# Mutating a nanobody against histidyl-tRNA synthetase

The target is histidyl-tRNA synthetase from Bacteroidota, possibly a single domain of it: MKYQRLSKEQFEILAEEFSKFLAVHGIDKPEWERLQSNDGDRVDELLDEFSDIIWKGVLSKVNYLENLSEHFIYLFSKEENGLELIAVEAQVAGLDLRTSEGFMWLKKNYLDDRVIYRRATKAYSEDPYIDLFELIQKGAVITKGELYLWFKDWLDKN

The starting nanobody, numbered sequentially along its chain: QVQLVESGGGLVQAGGSLRLSCAVSGRTSSIGSVGWFRQAPGKEREFVAGIRWSDDSTYVADSAKGRFTISRDNAKNSVYLQMDSLKPEDTALYYCAAEDESDRWDVPLPFIQDYWGQGTQVTVSS

Backbone model:
């Protein structure tokens, strides 16, 4: 298995997709139930194969990731030669960027001297999908990149 | 796979010195960099100083520049933070952290570190 087996909750959400996957393998519901009772190794193989298909599909569409904490926003972009990161730190006591109020404060005050901007880069490993997967496992979420692109455009002009 | 154990924290008066130690074990050949971060009460972890494993180049945060020195002892697989001219605002829990060589970013930030120690407390009294 290349990535990670999906959780029970994720399989439940993807139940229709998993059923189609089993059907492609010639496995209907009675046969699946029989495998679950009699052939645990085959069950594990099917769960892992499906999980890798789902992860590969998700990772192939990722262009931007982000992570929010109380005082940091991490904004990632997949680029041709590596990953780029814009980190936004709000050095403001009592602020929580994960809240609507905290984020609205940042939108109004991004020029405040207490808002610190950093940029970083990373070369890809042998497999760029693994690089993205590891960030997601650390808590980054997939985005459309609107926040990254806004800060990038502003930082590039200044 | 990589384990980091900090030591050397304690109570010291302002203007004093401490030397923190980070023992590095496990798959040390995969390490790209090792650094020190600190977390004051009610604040996020912030970078203090780091050393690149490949060439021993060092990076020091502006708040620590001229006061703190990071160094490495290859024979002991240890990284040291010499802290001089300590101020009360240096009071924090100090963490050793590391990035794998394959996951090496050119700017050290907390979110992107791969391994963390448990931390050692530094308290600077006025």
């Amino acid at each position: 298995m290349k990535y990670q087996r999906l959780s029970k909750e994720q399989f439940e959400i993807l139940a229709e997709e998993f059923s189609k996957f089993l059907a492609v393998h010639g496995i209907d519901k009675p046969e699946w139930e029989r495998l679950q009772s009699n052939d645990g190794d085959r069950v594990d193989e099917l769960l892992d194969e499906f999980s890798d298909i789902i992860w590969k599909g998700v990772l192939s569409k990722v262009n931007y990731l982000e992570n929010l904490s109380e005082h940091f926003i991490y904004l990632f972009s997949k680029e041709e030669n590596g990953l780029e990161l814009i980190a936004v730190e709000a050095q403001v006591a009592g602020l929580d960027l994960r809240t609507s109020e905290g984020f609205m404060w940042l939108k109004k005050n991004y020029l405040d001297d207490r808002v610190i901007y950093r940029r970083a880069t990373k070369a890809y490993s042998e497999d760029p999908y693994i690089d993205l997967f590891e960030l997601i496992q650390k808590g980054a979420v997939i985005t459309k990149g609107e926040l990254y692109l806004w800060f990038k455009d502003w930082l590039d002009k200044n | 796979q990589v384990q980091l154990v900090e030591s050397g924290g304690g109570l010291v008066q302002a203007g004093g010195s401490l030397r923190l130690s980070c023992a590095v074990s496990g798959r040390t050949s995969s390490i790209g960099s090792v650094g020190w971060f600190r977390q004051a009460p009610g604040k996020e972890r912030e970078f203090v100083a780091g050393i690149r494993w490949s060439d021993d180049s060092t990076y020091v945060a502006d708040s620590a520049k001229g006061r703190f020195t990071i160094s490495r002892d290859n024979a002991k697989n240890s990284v040291y933070l010499q802290m001089d001219s300590l101020k009360p605002e240096d009071t924090a829990l100090y963490y050793c952290a590391a990035e794998d060589e394959s996951d090496r970013w050119d700017v050290p930030l907390p979110f992107i570190q791969d391994y963390w120690g448990q931390g050692t407390q530094v308290t600077v009294s006025s």

All structures and outcomes here are computed predictions, and none has been tested in the lab.

Round 1. The binder's P110, in the CDR3 loop, only grazes target Y74. What does P110->I do? Prediction: The modelled interaction gets much weaker, with no reliable binding pose, so the starting design remains the current lead. Lost contacts can hardly explain this. Proline restricts the backbone, and it may hold the loop in shape for its neighbors.

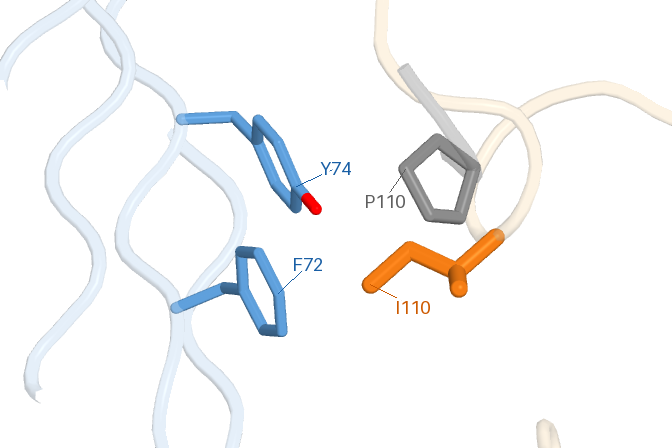
P110->I near target F72 and Y74, with the old side chain gray, the new one orange and target residues blue. These views use one predicted model apiece and draw its polar contacts as dashes; the text goes by what most predictions agree on, which may be fewer bonds.

Round 2. Binder D100 has no stable partner, while W105 rests against target F76, L83, L85, A120, T121 and K122. What happens with D100->R and W105->L? Prediction: The pair is predicted to be harmless, but brings no gain and is not kept. The binder shifts, with L105 touching target R118 and A120, and R100 forming a salt bridge to target D131. Binder F111 and I112 gain contacts while framework E44 loses some. The gains may offset the loss of the large ring.

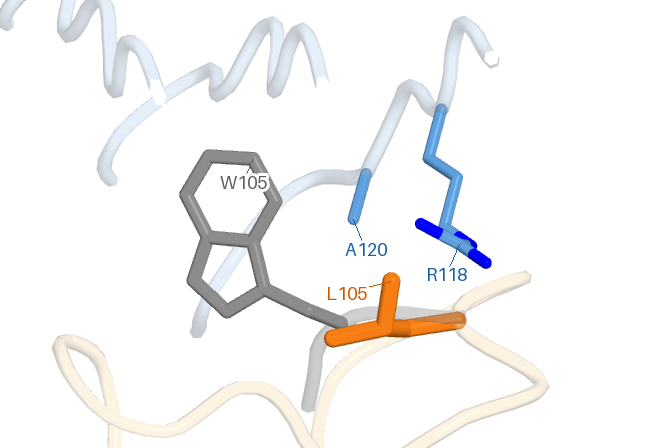
W105->L with target R118 and A120, the old binder overlaid on the new pose.

Round 3. Binder D106 touches target A120 and hydrogen bonds to T121, and binder L109 touches only target Y74. How do D106->T and L109->F fare? Prediction: Predicted binding is stronger, and this becomes the current lead. F109 reaches target F72, Y74, L85, A87 and R118, while T106 keeps the backbone pairing with target T121. The ring probably fills a largely hydrophobic patch better, and threonine suits an extended backbone beside a target strand, though the two effects cannot be separated.

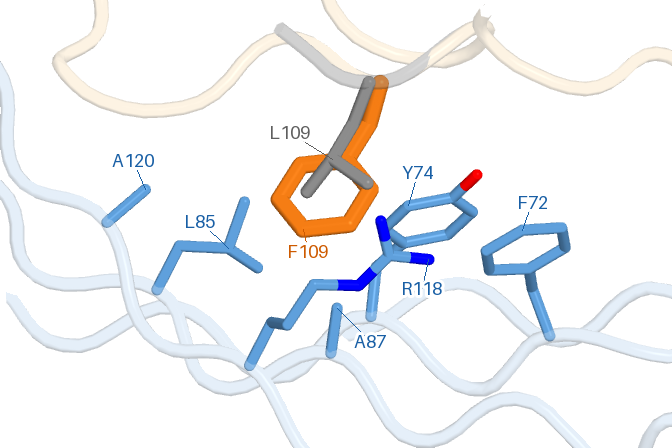
L109->F among target F72, Y74, L85, A87, R118 and A120.

Round 4. Binder D100 still lacks a steady contact, and T106 pairs with the backbone of target T121. What about D100->R with T106->L? Prediction: They are predicted to destabilize the complex severely, and the binder has no dependable placement. Since R100 is tolerated in round 2, leucine is the likelier cause, perhaps because it lacks threonine's compact shape and hydroxyl group.

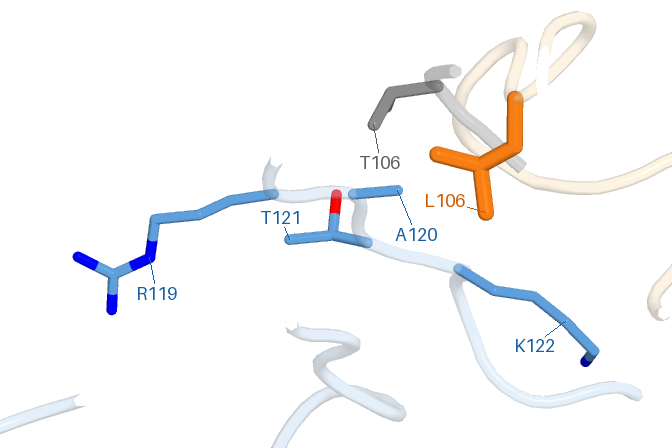
T106->L overlaid on the earlier pose, with target R119, A120, T121 and K122.

Round 5. Binder F109 covers the patch around target F72 and L85, and binder F111 lies against target N67, Y74, F76, K138 and A140. What follows from F109->Y and F111->I? Prediction: The combination is predicted to be very harmful, leaving no trustworthy pose. It adds a polar hydroxyl at one packed site and removes a flat ring from the other. Either could spoil the fit around target Y74.

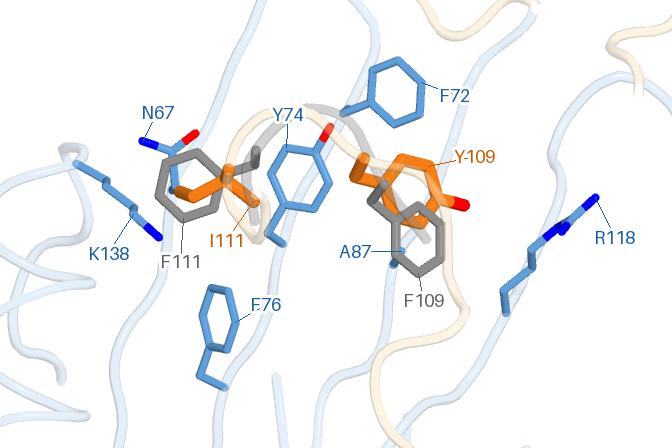
F109->Y and F111->I with target N67, F72, Y74, F76, A87, R118 and K138.

Round 6. Binder S102 and T106 hydrogen bond through their backbones to target K122 and T121, respectively. What do S102->T and T106->H do? Prediction: Predicted binding is far weaker, and no clear pose emerges. Both side chains grow, which may crowd or bend this stretch of the loop. Even a backbone hydrogen bond can depend on the side chain beside it.

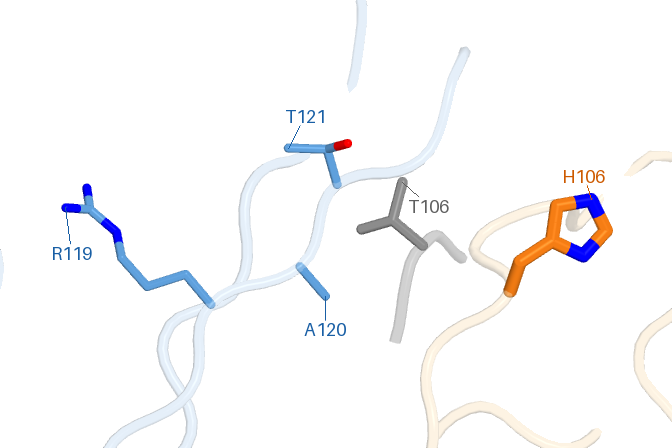
T106->H overlaid on the earlier pose, beside target R119, A120 and T121.

Round 7. Binder D103 forms salt bridges with target K122 and K138 but lies near the acidic D131 and E134. Binder I112 touches target F76 and makes a backbone hydrogen bond to K138. What comes of D103->T and I112->T? Prediction: The modelled interaction stays about the same, and the current lead stands. T103 still touches target K122, and T112 keeps only its backbone bond. Relief from charge repulsion may balance the lost salt bridges and packing.

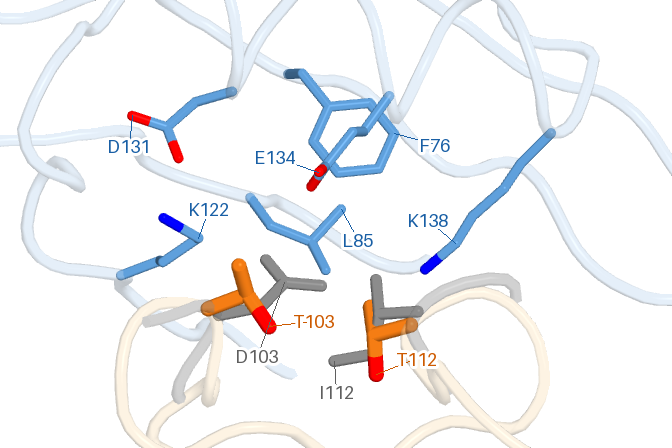
D103->T and I112->T with target F76, L85, K122, D131, E134 and K138.

Round 8. Binder F111 sits among target N67, Y74, F76, K138 and A140. What does F111->Y do on its own? Prediction: This mutation is predicted to destabilize the complex greatly, with no credible pose remaining. The only addition is a hydroxyl, so the site probably lacks either room or a hydrogen bond partner for it.

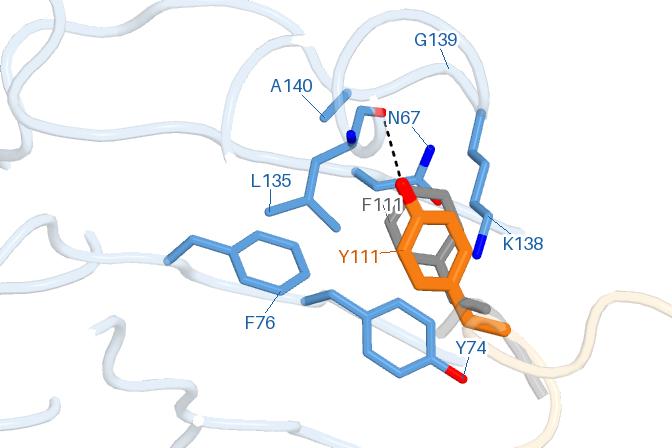
F111->Y among target N67, Y74, F76, L135, K138, G139 and A140.

Round 9. Binder D103 pairs with target K122 and K138, and binder F111 meets the rings of target Y74 and F76. How about D103->R and F111->M? Prediction: The modelled interaction gets much weaker. R103 trades the lysine salt bridges for one with target E134, while M111 occupies much the same site, gaining target L135 and losing A140. A flexible methionine may replace a rigid ring poorly, though arginine near the target's lysines could also be costly.

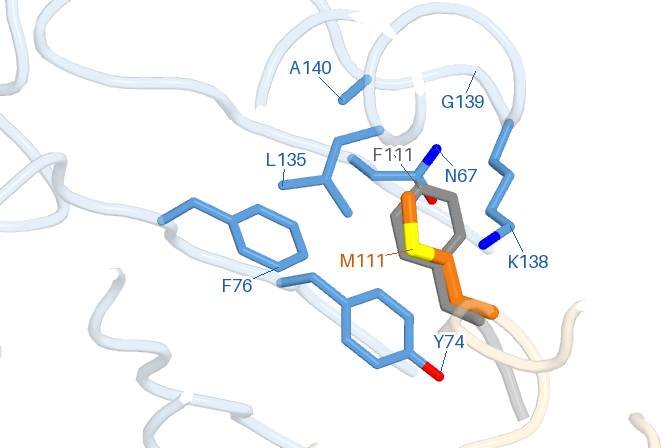
F111->M among target N67, Y74, F76, L135, K138, G139 and A140.

Round 10. Binder D100 makes no lasting contact, and I112 meets target F76 and K138. What is the effect of D100->R with I112->L? Prediction: The pair is predicted to be helpful, and both mutations join the current lead. R100 forms a salt bridge with target E134, while L112 keeps the contacts isoleucine had. Placing a positive charge by this acidic stretch of helix is a plausible reason, although leucine's shape may contribute.

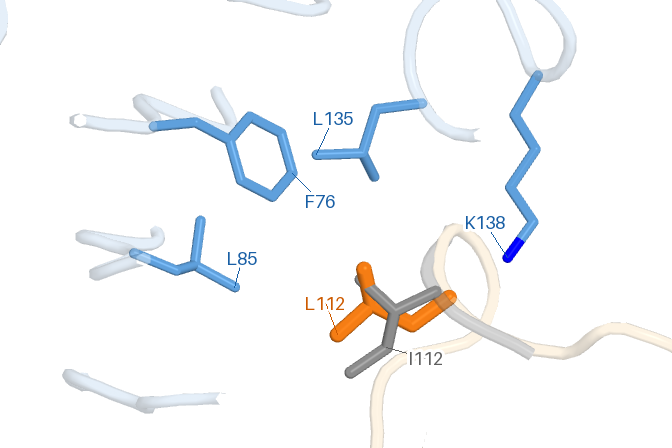
I112->L with target F76, L85, L135 and K138.

Round 11. Binder F109 contacts target F72, Y74, L85, A87 and R118, while binder P110 just brushes that same Y74. Where do F109->M and P110->M take the design? Prediction: Predicted binding is much weaker, and the binder's position becomes uncertain. Replacing the proline alone is very damaging in round 1, so a change in loop shape could explain this, with the lost ring a possible extra cost.

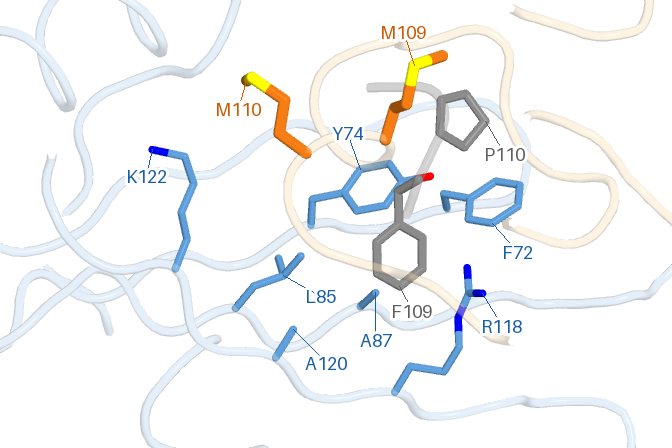
F109->M and P110->M with target F72, Y74, L85, A87, R118, A120 and K122.

Round 12. Binder R100 pairs with target E134, and binder R104 hardly reaches target T121 and K122. What happens with R100->L and R104->W? Prediction: Together they are predicted to be very harmful. L100 has no steady partner, W104 stays at the margin, and binder T106 no longer packs against target T121. Losing the salt bridge probably matters, and the bulky tryptophan may disturb the loop.

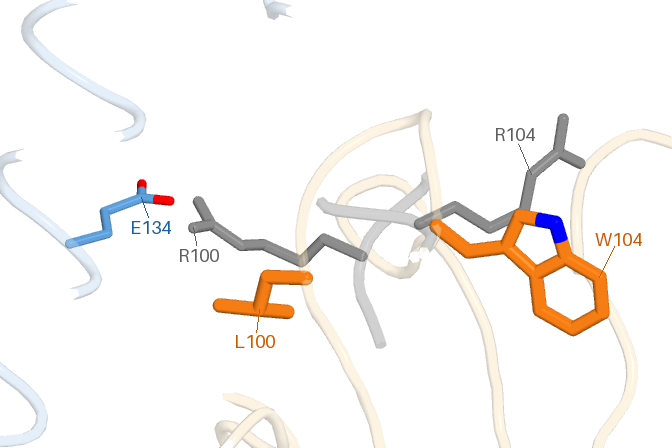
R104->W and R100->L with target E134.

Round 13. Binder S102 bonds through its backbone to target K122, and binder F109 fills the patch by target F72 and Y74. What do S102->M and F109->W bring? Prediction: The modelled interaction gets far weaker, without a settled pose. Tryptophan may be too large for a site that suits phenylalanine, but the longer side chain at 102 could equally be responsible.

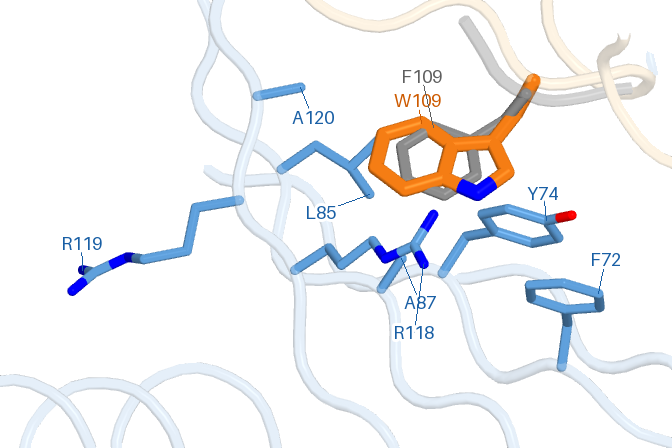
F109->W with target F72, Y74, L85, A87, R118, R119 and A120.

Round 14. Binder S102 has its backbone bond to target K122, and binder W105 spans target F76, L83, L85, A120, T121, K122 and L135. How do S102->A and W105->Y fare? Prediction: They are predicted to destabilize the complex sharply, and no pose is convincing. Tyrosine may put a hydroxyl on a hydrophobic surface that accepts the swap to leucine in round 2. Yet every pair that replaces S102 does badly, so the serine itself may matter.

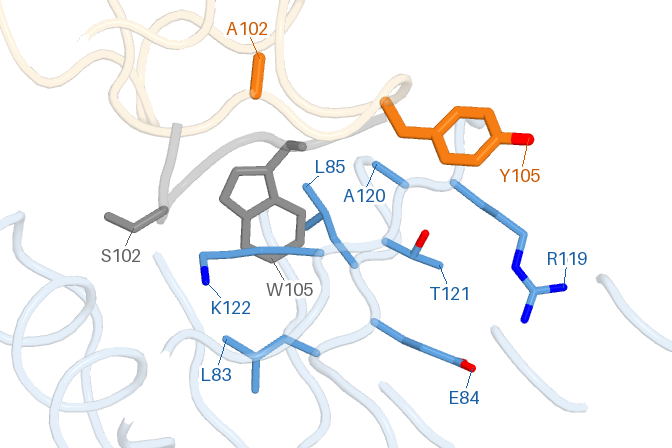
W105->Y and S102->A overlaid on the earlier pose, with target L83, E84, L85 and R119 through K122.

Round 15. Binder R104 makes only glancing contact with target T121 and K122. What does R104->I do alone? Prediction: It is predicted to stabilize the complex and enters the current lead. I104 is just as peripheral, so the contacts do not explain the gain. A side chain that branches close to the backbone may favor the loop's bound shape, or removing a positive charge near target K122 may help.

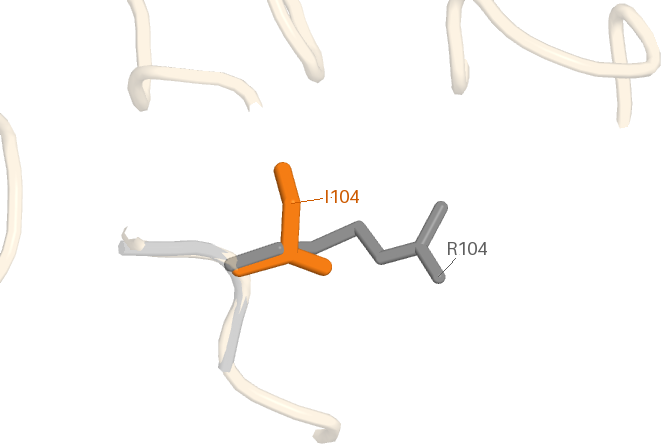
R104->I, with no target residue near enough to be drawn.

Round 16. Binder D103 touches target K122 and forms a salt bridge with target K138, which binder Q113 only skims. What about D103->W and Q113->D? Prediction: Predicted binding is far weaker, with no well-defined pose. Round 7 suggests the salt bridge can be spared, so tryptophan's bulk or the new negative charge beside binder D114 is a likelier cause.

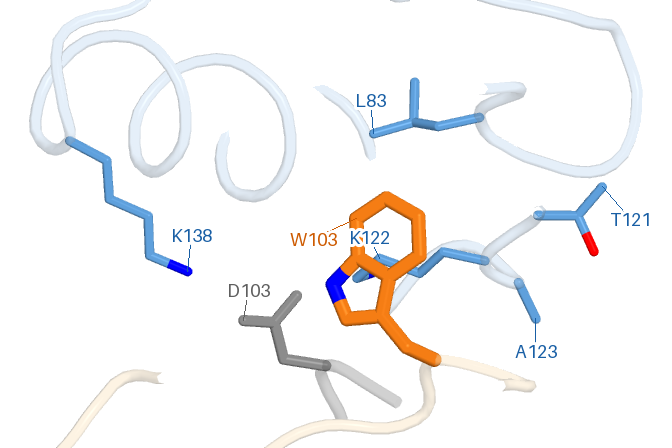
D103->W overlaid on the earlier pose, with target L83, T121, K122, A123 and K138.

Round 17. Binder I104 sits at the edge of contact with target T121 and K122. What does I104->V do? Prediction: The mutation is predicted to be harmless, and the current lead keeps isoleucine. Valine makes the same faint contacts. Both residues are uncharged and branch near the backbone, which fits either explanation from round 15.

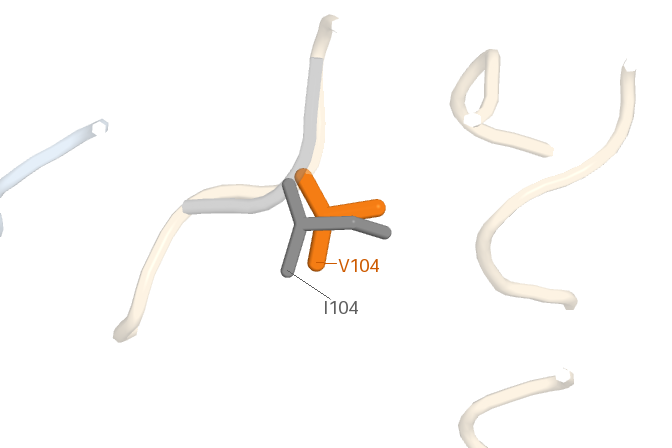
I104->V, with no target residue within drawing distance.

Round 18. Binder I104 scarcely meets the target, while T106 packs and hydrogen bonds against target T121. What results from I104->Q and T106->E? Prediction: The modelled interaction gets much weaker. Q104 stays peripheral, and E106 keeps threonine's contacts and even adds a hydrogen bond to target T121, so the contacts do not account for the drop. Two long, flexible side chains may support the loop's shape less well than the branched ones they replace.

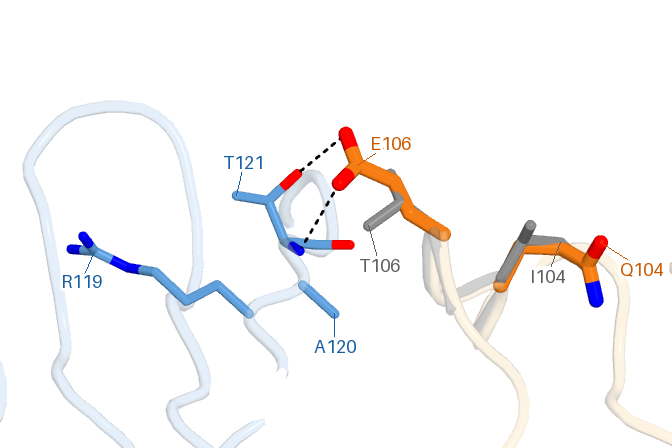
T106->E and I104->Q with target R119, A120 and T121.

The best design comes from round 15 and carries D100->R, R104->I, D106->T, L109->F and I112->L. Its predicted binding is much stronger than that of the starting nanobody, and its interface is modelled with confidence.

The final sequence: QVQLVESGGGLVQAGGSLRLSCAVSGRTSSIGSVGWFRQAPGKEREFVAGIRWSDDSTYVADSAKGRFTISRDNAKNSVYLQMDSLKPEDTALYYCAAERESDIWTVPFPFLQDYWGQGTQVTVSS

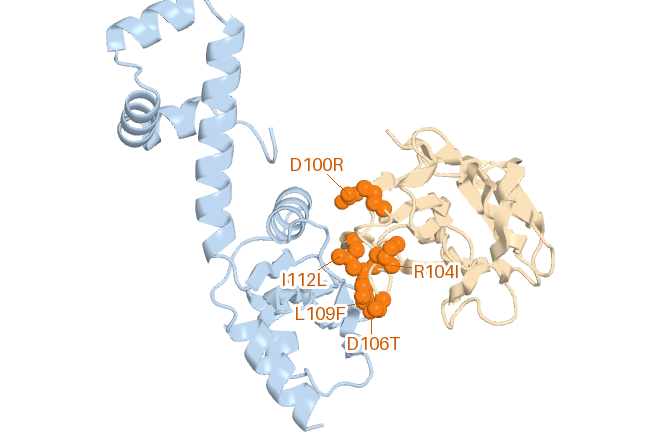
The final complex, with the target pale blue, the binder pale orange and the side chains that differ from the start as orange spheres.

So what does this target want from a binder? The predictions favor a CDR3 that lays hydrophobic side chains across the target's strands. Binder F109 covers target F72, Y74 and L85, binder F111 fits by target Y74, F76 and K138, and binder W105 reaches from target L83 to K122. Phenylalanine is the favored residue at both 109 and 111, with proline between them. At 105, leucine is tolerated alongside R100, but in a shifted pose.

Around that core, the predictions favor serine at binder position 102, threonine at 106 to pair with the backbone of target T121, isoleucine or valine at 104, and leucine at 112 against target F76. Complementary charges line the edge, where binder R100 meets target E134 and binder D103 and D114 meet target K138, although the charge at 103 appears dispensable. Framework E44 adds hydrogen bonds to the target loop from S69 to H71.

The clearest things to avoid are a hydroxyl on the ring at binder position 111 and isoleucine in place of P110, each predicted to be very harmful alone. Longer side chains at 106, bulky ones at 103, tryptophan at 104, and replacements for S102 or F109 also look unfavorable, though that evidence comes only from paired mutations.